Designing a minibinder against the glycerol operon regulatory protein

The site on this target, the glycerol operon regulatory protein from Eubacteriales, is a largely helical surface where nonpolar side chains lie among charged ones. A binder has to cover the greasy patches while leaving nearby polar groups either a partner or access to water. The starting design is a 75-residue minibinder with two helices joined by a loop.

Target sequence: MGKSIDNIKNIDAGIDTGKDSYRSDKMIQSLDRAMTILSILEQKNTASVTEIAEELGVNKSTVSRLMETLKKHDMVQADPATKKYGLGFKILYLGEGVKRNINIITIARPFLTKLYDELDESVHLCAFNNDAAYVVDQVQSNKVYNLSATVGMAEPLHSSSVGKCILAFRAPFAAVRLLKDYPLTAYTPKTITDMDILMEQLAIIRSQGYAVDDEEIALGVRCIAAPIYDYRGEVNYSLGVSGTTNNIKPAAMDRYLSALLSASSQISSALGYKCGRQRPEVQPPVPYGDSGREE

Starting binder sequence: MRRRDRRLFEEFIELAERIFEELFREFIEDYEEQEEEGKDIDEDEFERALRYFIMLFVIDFEFFSKILIERFRRE

Predicted structure:
């Protein structure tokens, strides 16, 4: 919910907004209308033929024929009592097929490699599962000993950049519950071991859209992490970069963060995340209209 | 007070309202989700979650307020 990389406005999921349905050489109008009907039903939960016809700008008989075809394939279902339609069970079966083929590691790997090529520092990917943040992939730097994450190991939620990042994007009660009996083990003098101080840092991480582990696990090591959003807008993955404090230093931080956030945003997009679809507006206040700050 | 300053203060109020509404909606939905899952929320958990919500609001408001002030200065 905070200020994440998905606030970048250069890519807009509303490419079909405001445009008249134009025909390209390969557009099939009836198919396009059927797909649009499915989108309408997703947004409204249920709708009548009349409501759909009004939104599409086509006559009721056309919509009725489209609905017959969609219903034949179980893409929609009708409530005989209300005469309204909703999404049908075929949508569920198709969705399960997509879920069976989602592989975060396969999807993210090209972006991890590109990020490593750009930064020349170790890169790792974490997944949140069973109340822990596990390293599920990495690209290691040959220049850095013992700074890379270990695939298959859990990262500390309170002190690792990837762990803190995942934790910061939990809703408040969920975060409190995860931390209820969680040991805030001191790994270094810089490890946060006070629950109130940790919660304040999590709020900062959520607001700024990235996490930093500044020598909290090992002296001389600095890690940064960014959230990865899935198609539901949930953060169950994080992308991390690890290096020495000599390499990841304050003067270079903007470069490292820019590359990290760009990679994280691209992975989120590849997972189906659409900026703005899953969240209210999270942009800075702007006046409506083209000029002043008043309506 | 100058008209420009009044407009800035009105922008601060609108910002605070937007941030609060977004964060508080999440807070309530999260609470309801915990109850729907049959989880008891004790007083300490509620108080800690409430303090965290307050921290989130303060930090977001500070961040966006700085952006708003910078835009105001460029006018």
């Amino acid at each position: 919910m905070g200020k994440s990389i998905d606030n970048i406005k250069n890519i807009d999921a509303g490419i079909d907004t405001g445009k008249d349905s134009y025909r390209s050489d390969k557009m099939i109008q009836s198919l396009d209308r059927a797909m649009t009907i499915l989108s309408i039903l997703e947004q409204k939960n249920t709708a009548s033929v009349t409501e759909i016809a009004e939104e599409l700008g086509v006559n009721k008989s056309t919509v009725s024929r489209l609905m017959e075809t969609l219903k034949k394939h179980d893409m929609v279902q009708a409530d005989p009592a209300t005469k309204k339609y909703g999404l049908g069970f075929k949508i569920l079966y198709l969705g399960e097929g997509v879920k069976r083929n989602i592989n975060i590691i396969t999807i993210a790997r090209p972006f991890l490699t590109k990020l490593y090529d750009e930064l020349d520092e170790s890169v790792h990917l974490c997944a949140f599962n069973n109340d822990a943040a596990y390293v599920v992939d990495q690209v290691q730097s040959n220049k850095v000993y013992n700074l890379s994450a270990t695939v298959g190991m859990a990262e500390p939620l309170h002190s690792s950049s990837v762990g803190k990042c995942i934790l910061a994007f939990r809703a408040p009660f969920a975060a409190v519950r995860l931390l209820k009996d969680y040991p805030l083990t001191a790994y270094t003098p810089k490890t946060i071991t006070d629950m109130d101080i940790l919660m304040e840092q999590l709020a900062i991480i959520r607001s700024q859209g990235y996490a930093v582990d500044d020598e909290e696990i090992a002296l001389g090591v600095r890690c940064i992490a960014a959230p990865i959003y899935d198609y539901r807008g949930e953060v169950n993955y994080s992308l991390g970069v690890s290096g020495t404090t000599n390499n990841i230093k304050p003067a270079a931080m903007d470069r490292y963060l820019s590359a990290l956030l760009s990679a994280s945003s691209q992975i989120s997009s590849a997972l189906g995340y659409k900026c703005g679809r899953q969240r209210p507006e999270v942009q800075p206040p702007v006046p409506y209209g083209d000029s002043g700050r008043e309506e | 007070m100058r008209r420009r300053d009044r407009r800035l203060f009105e922008e601060f109020i609108e910002l605070a309202e937007r941030i609060f509404e977004e964060l508080f909606r999440e807070f309530i939905e999260d609470y309801e989700e915990q109850e729907e899952e049959g989880k008891d929320i004790d007083e300490d958990e509620f108080e800690r979650a409430l303090r965290y919500f307050i921290m989130l609001f303060v930090i977001d408001f500070e961040f966006f307020s700085k952006i708003l002030i910078e835009r105001f200065r460029r006018e």

All structures and effects described here are predictions from a structural model, unverified by experiment. Each step mutates the best design so far and is compared with it.

Step 1. Predicted consequence of Y52F: preserved binding. In binder helix 2, either ring rests against target P172, M199, L202 and A203, although the pose shifts. The hydroxyl therefore seems dispensable, but removing it brings no clear gain, and Y52 stays.

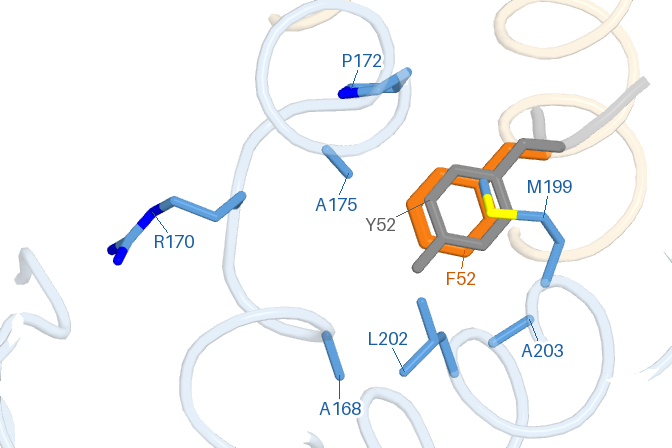
Y52F beside target P172, M199, L202 and A203, with the old side chain in gray, the new one in orange and target residues in blue. In every panel, a dashed line is a polar contact in that particular model; the discussion ignores those that don't recur across predictions.

Step 2. The modelled effect of D30I, Q34Y and R71V on binding is severely detrimental. In binder helix 1, D30 originally hydrogen-bonds to the backbone of target F173 and A174, and Q34 to target R177; binder R71, in helix 2, has no stable contact. The variant cannot be placed reliably on the target and is dropped. Losing those hydrogen bonds is a plausible cause, though the three mutations are not separated here.

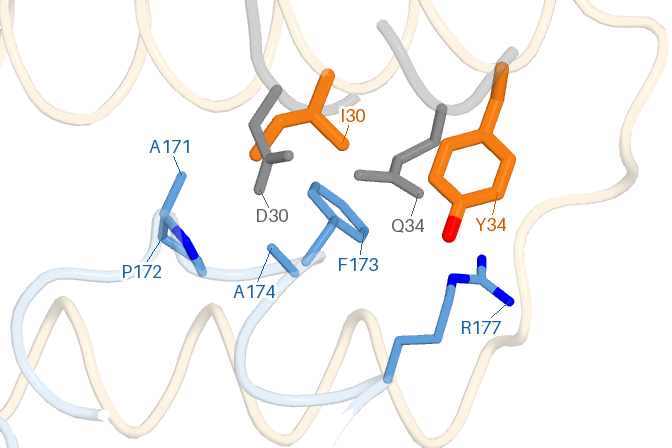
D30I and Q34Y, laid onto the earlier design's pose, near target F173, A174 and R177.

Step 3. For the R7E, R48F and F63D variant, we'd expect weaker binding than for the best design so far. In binder helix 2, F48 keeps the arginine's contacts with target V176 and M195 and adds M199, while D63 hydrogen-bonds to target S207, which F63 only grazes. Binder position 7, in helix 1, stays off the interface. The pose shifts, and the contacts do not explain the loss. None of the three is kept.

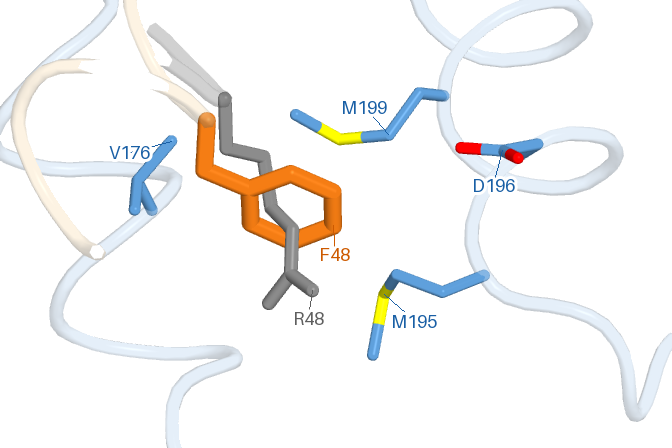
R48F with target V176, M195, D196 and M199.

Step 4. The D30T, D42F and R71K variant is predicted to bind far worse, and is discarded. Its placement is too uncertain to give new contacts. Two binder carboxylates are removed: D30, which bonds to the target backbone, and D42 in the loop, which forms a salt bridge with target K180. Either loss could matter more than the conservative change at binder position 71.

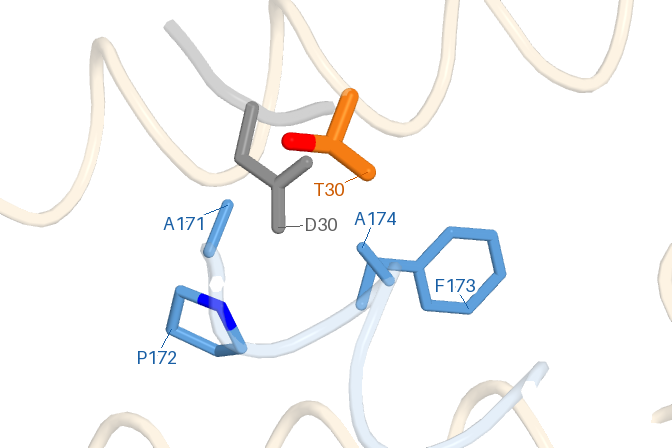
D30T with target A171, P172, F173 and A174.

Step 5. With F63L, binding holds steady, per the model. Where the phenylalanine in binder helix 2 just brushes target S207, leucine lies against S207 and P285, and binder F64 picks up target P280. The extra contact brings no evident benefit, so the starting design remains.

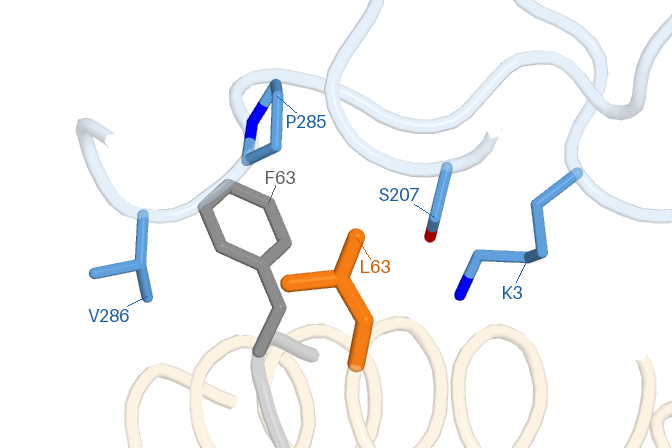
F63L near target S207, P285 and V286.

Step 6. Computed consequence of L15E: essentially unchanged binding. Neither side chain at this position in binder helix 1 makes lasting contact with the target. The pose moves and binder R48 gains a salt bridge to target D196, without a net advantage. L15 is retained.

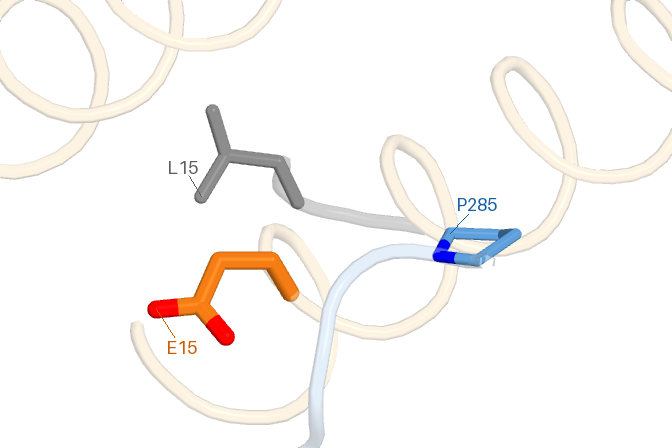
L15E with target P285.

Step 7. The predicted effect of L15D on binding is detrimental. The position still has no stable target contact; the pose shifts and binder F64 gains target P280, which does not account for the decline. Since glutamate is tolerated, charge alone is an unlikely cause, and aspartate's lower helix propensity may be responsible. The mutation is dropped.

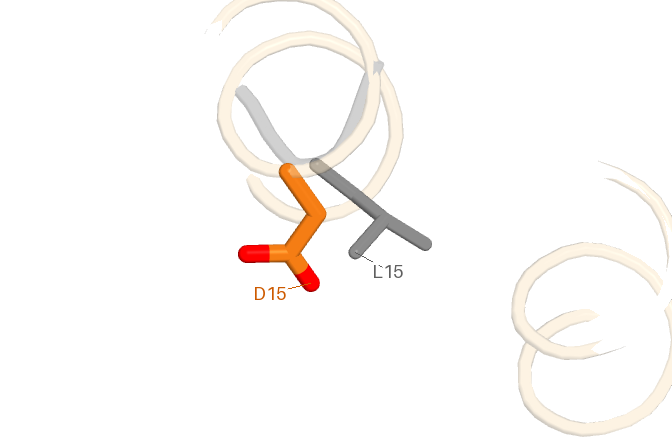
L15D, with the old binder laid onto the new pose and no target residue near enough to draw.

Step 8. For the Y31S, F46L and R71D variant, we'd expect binding to weaken. Binder positions 31 (helix 1) and 46 (helix 2) both still touch target F173, and position 71 remains unengaged. The pose shifts, rearranging contacts around target R177. Smaller side chains may enclose target F173 less fully than two aromatic rings, but no single mutation can be blamed. The set is not adopted.

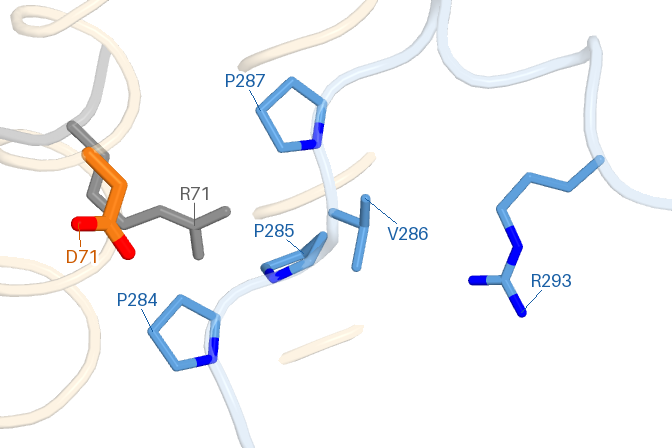
R71D near target P284, P285, V286, P287 and R293.

Step 9. The E22G, D30N and R51Y variant binds much worse in the model and is set aside. Binder N30 keeps the hydrogen bond to the backbone of target F173 but loses the one to A174. Binder positions 22 (helix 1) and 51 (helix 2) give up marginal contacts with target P280 and D196, respectively. In the shifted pose, binder M55 leaves target M199 and binder R48 pairs with target D196. The missing hydrogen bond may contribute, as may a helix-loosening glycine.

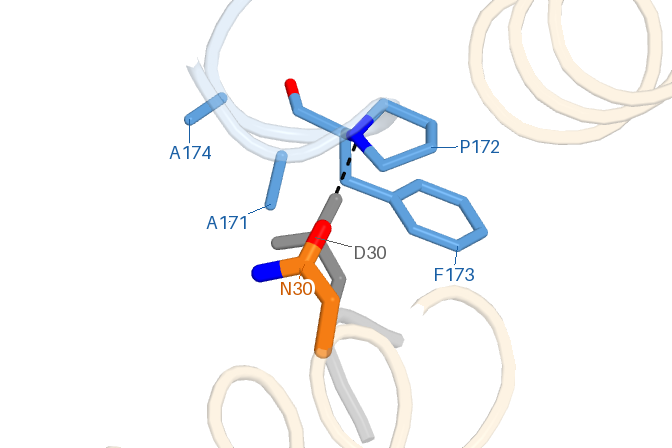
D30N beside target A171, P172, F173 and A174.

Step 10. With D30S alone, predicted binding drops. Like asparagine, serine touches target A171 and F173 and bonds to the backbone of F173 but not A174. Binder A49 also loses target P172. Target F173 and A174 lie in the first turn of a helix, where free backbone NH groups and a partial positive charge suit a carboxylate. Binder D30 probably caps that helix, which fits the poorer predictions for all four variants that replace it. The aspartate stays.

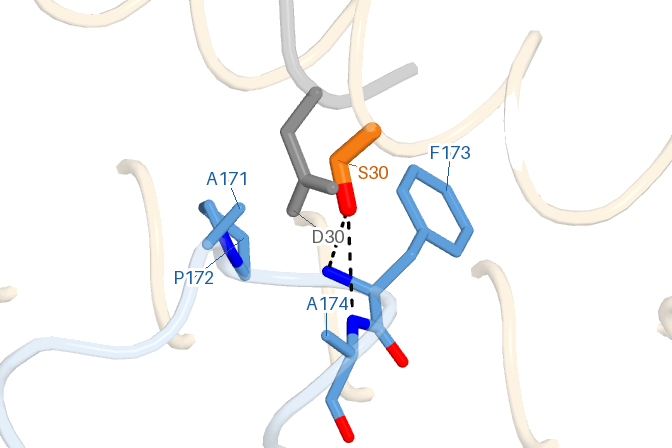
D30S beside target A171, P172, F173 and A174.

Step 11. Predicted consequence of I59Y: strengthened binding. The isoleucine in binder helix 2 sits against target A203 and I204. Tyrosine keeps both contacts and also reaches target E200, packing against it and forming a hydrogen bond. A ring with a polar tip appears well matched to this nonpolar patch with an acidic edge. The variant becomes the best design so far.

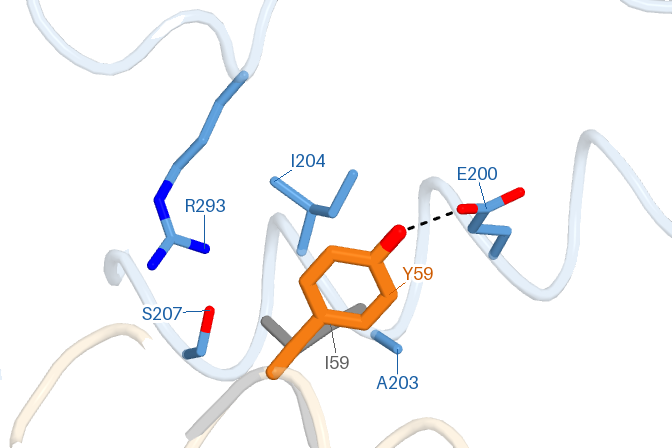
I59Y, with the old binder laid onto the new pose, near target E200, A203 and I204.

Step 12. The computed effect of K39Y, E45D and F63Y on binding is favorable. In the binder loop, Y39 rests on target R177 without the like-charge repulsion of lysine. In helix 2, D45 retains contact with target V176 and the salt bridge to K180 but loses the bridge to R177. Binder position 63 moves from target Q208 and R293, its partners in the I59Y design, to P284. As the pose shifts, binder Q34 gains target A174 and binder E26 loses target P172. Relief of repulsion may help, but no mutation is isolated. All three carry forward.

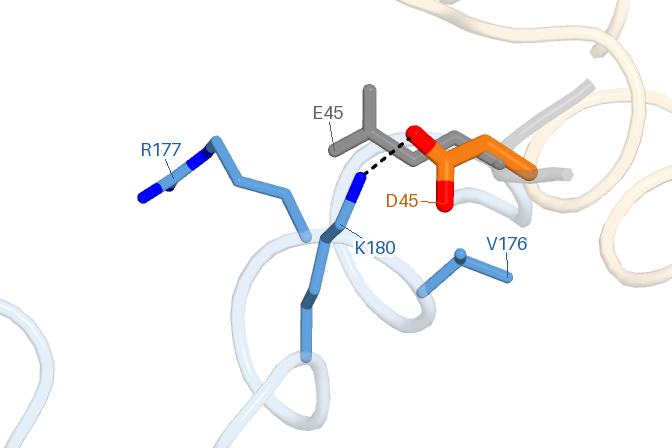
E45D with target V176, R177 and K180.

Step 13. For the Q34Y variant, we'd expect weaker binding than for the best design so far. The glutamine in binder helix 1 touches target F173 and A174 and hydrogen-bonds to R177. Tyrosine lies against F173 and R177 but gives up both that bond and the A174 contact. Ring packing apparently cannot replace the amide's interactions, so Q34 stays.

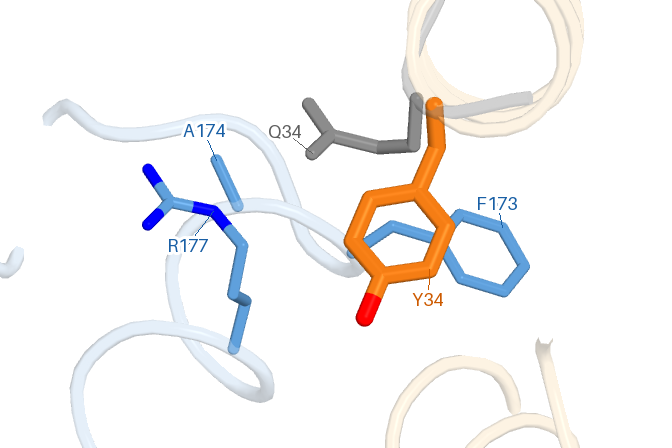
Q34Y with target F173, A174 and R177.

Step 14. The Q34Y, Y52I and F64W variant is modelled to bind far worse. Binder Y34 again lacks the bond to target R177. In helix 2, I52 keeps target P172 and M199 but loses A175, L202 and A203, while W64 loses the phenylalanine's contacts with target I8 and P284. The pose shifts, and binder E26, R48 and M55 also shed packing. The decline exceeds that of Q34Y alone, suggesting a further cost from one or both helix 2 mutations. None is kept.

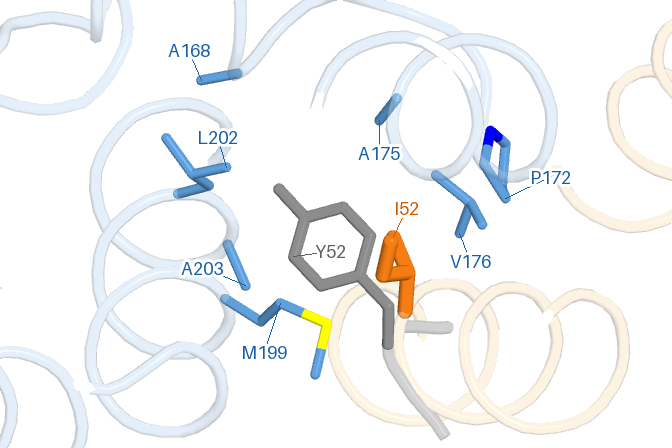
Y52I among target P172, A175, M199, L202 and A203.

Step 15. With R48L, binding stays level, per the model. Leucine in binder helix 2 keeps target V176 and M195 and adds M199, while the pose shifts and binder F64 gains target P280. This suggests that the arginine serves mainly through its aliphatic stem. The mutation is not carried forward.

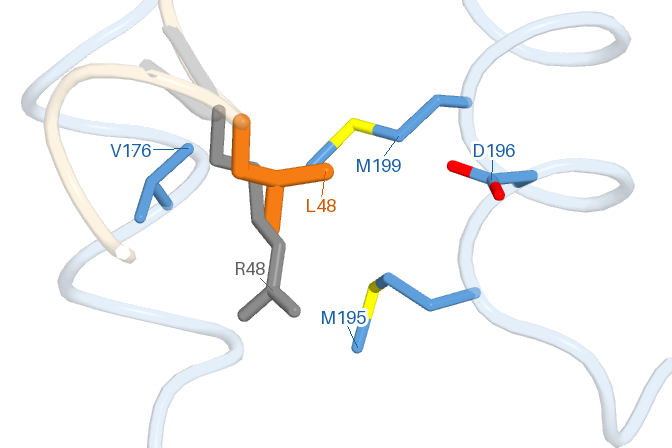
R48L with target V176, M195, D196 and M199.

The best design overall comes from step 12 and carries K39Y, E45D, I59Y and F63Y. It is predicted to bind better than the starting design, with a confidently modelled interface.

Final binder sequence: MRRRDRRLFEEFIELAERIFEELFREFIEDYEEQEEEGYDIDEDDFERALRYFIMLFVYDFEYFSKILIERFRRE

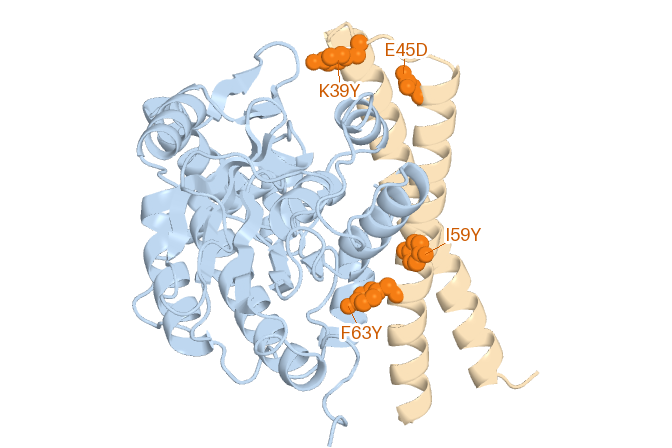
The final complex, with the target in pale blue, the binder in pale orange and side chains that differ from the start as orange spheres.

The predictions favor a binder that surrounds target P172 and F173 with nonpolar side chains (binder F27, Y31, I41, F46 and A49) while satisfying the polar groups next to them. That means aspartate at binder position 30 for the exposed backbone of the target helix, and glutamine at 34 for target R177. Along the target helix bearing M199 to I204, they favor tyrosine at binder position 59 and accept either tyrosine or phenylalanine at 52. Binder Y39, D45 and Y63 are favored as a set, with D42 and D45 pairing with target K180, and position 48 tolerates arginine or leucine. The predictions argue against replacing binder D30, or placing tyrosine at 34 or aspartate at 15. Shrinking the binder rings at 31, 46 or 52, or enlarging F64, also looks risky, though that evidence comes only from combined mutations.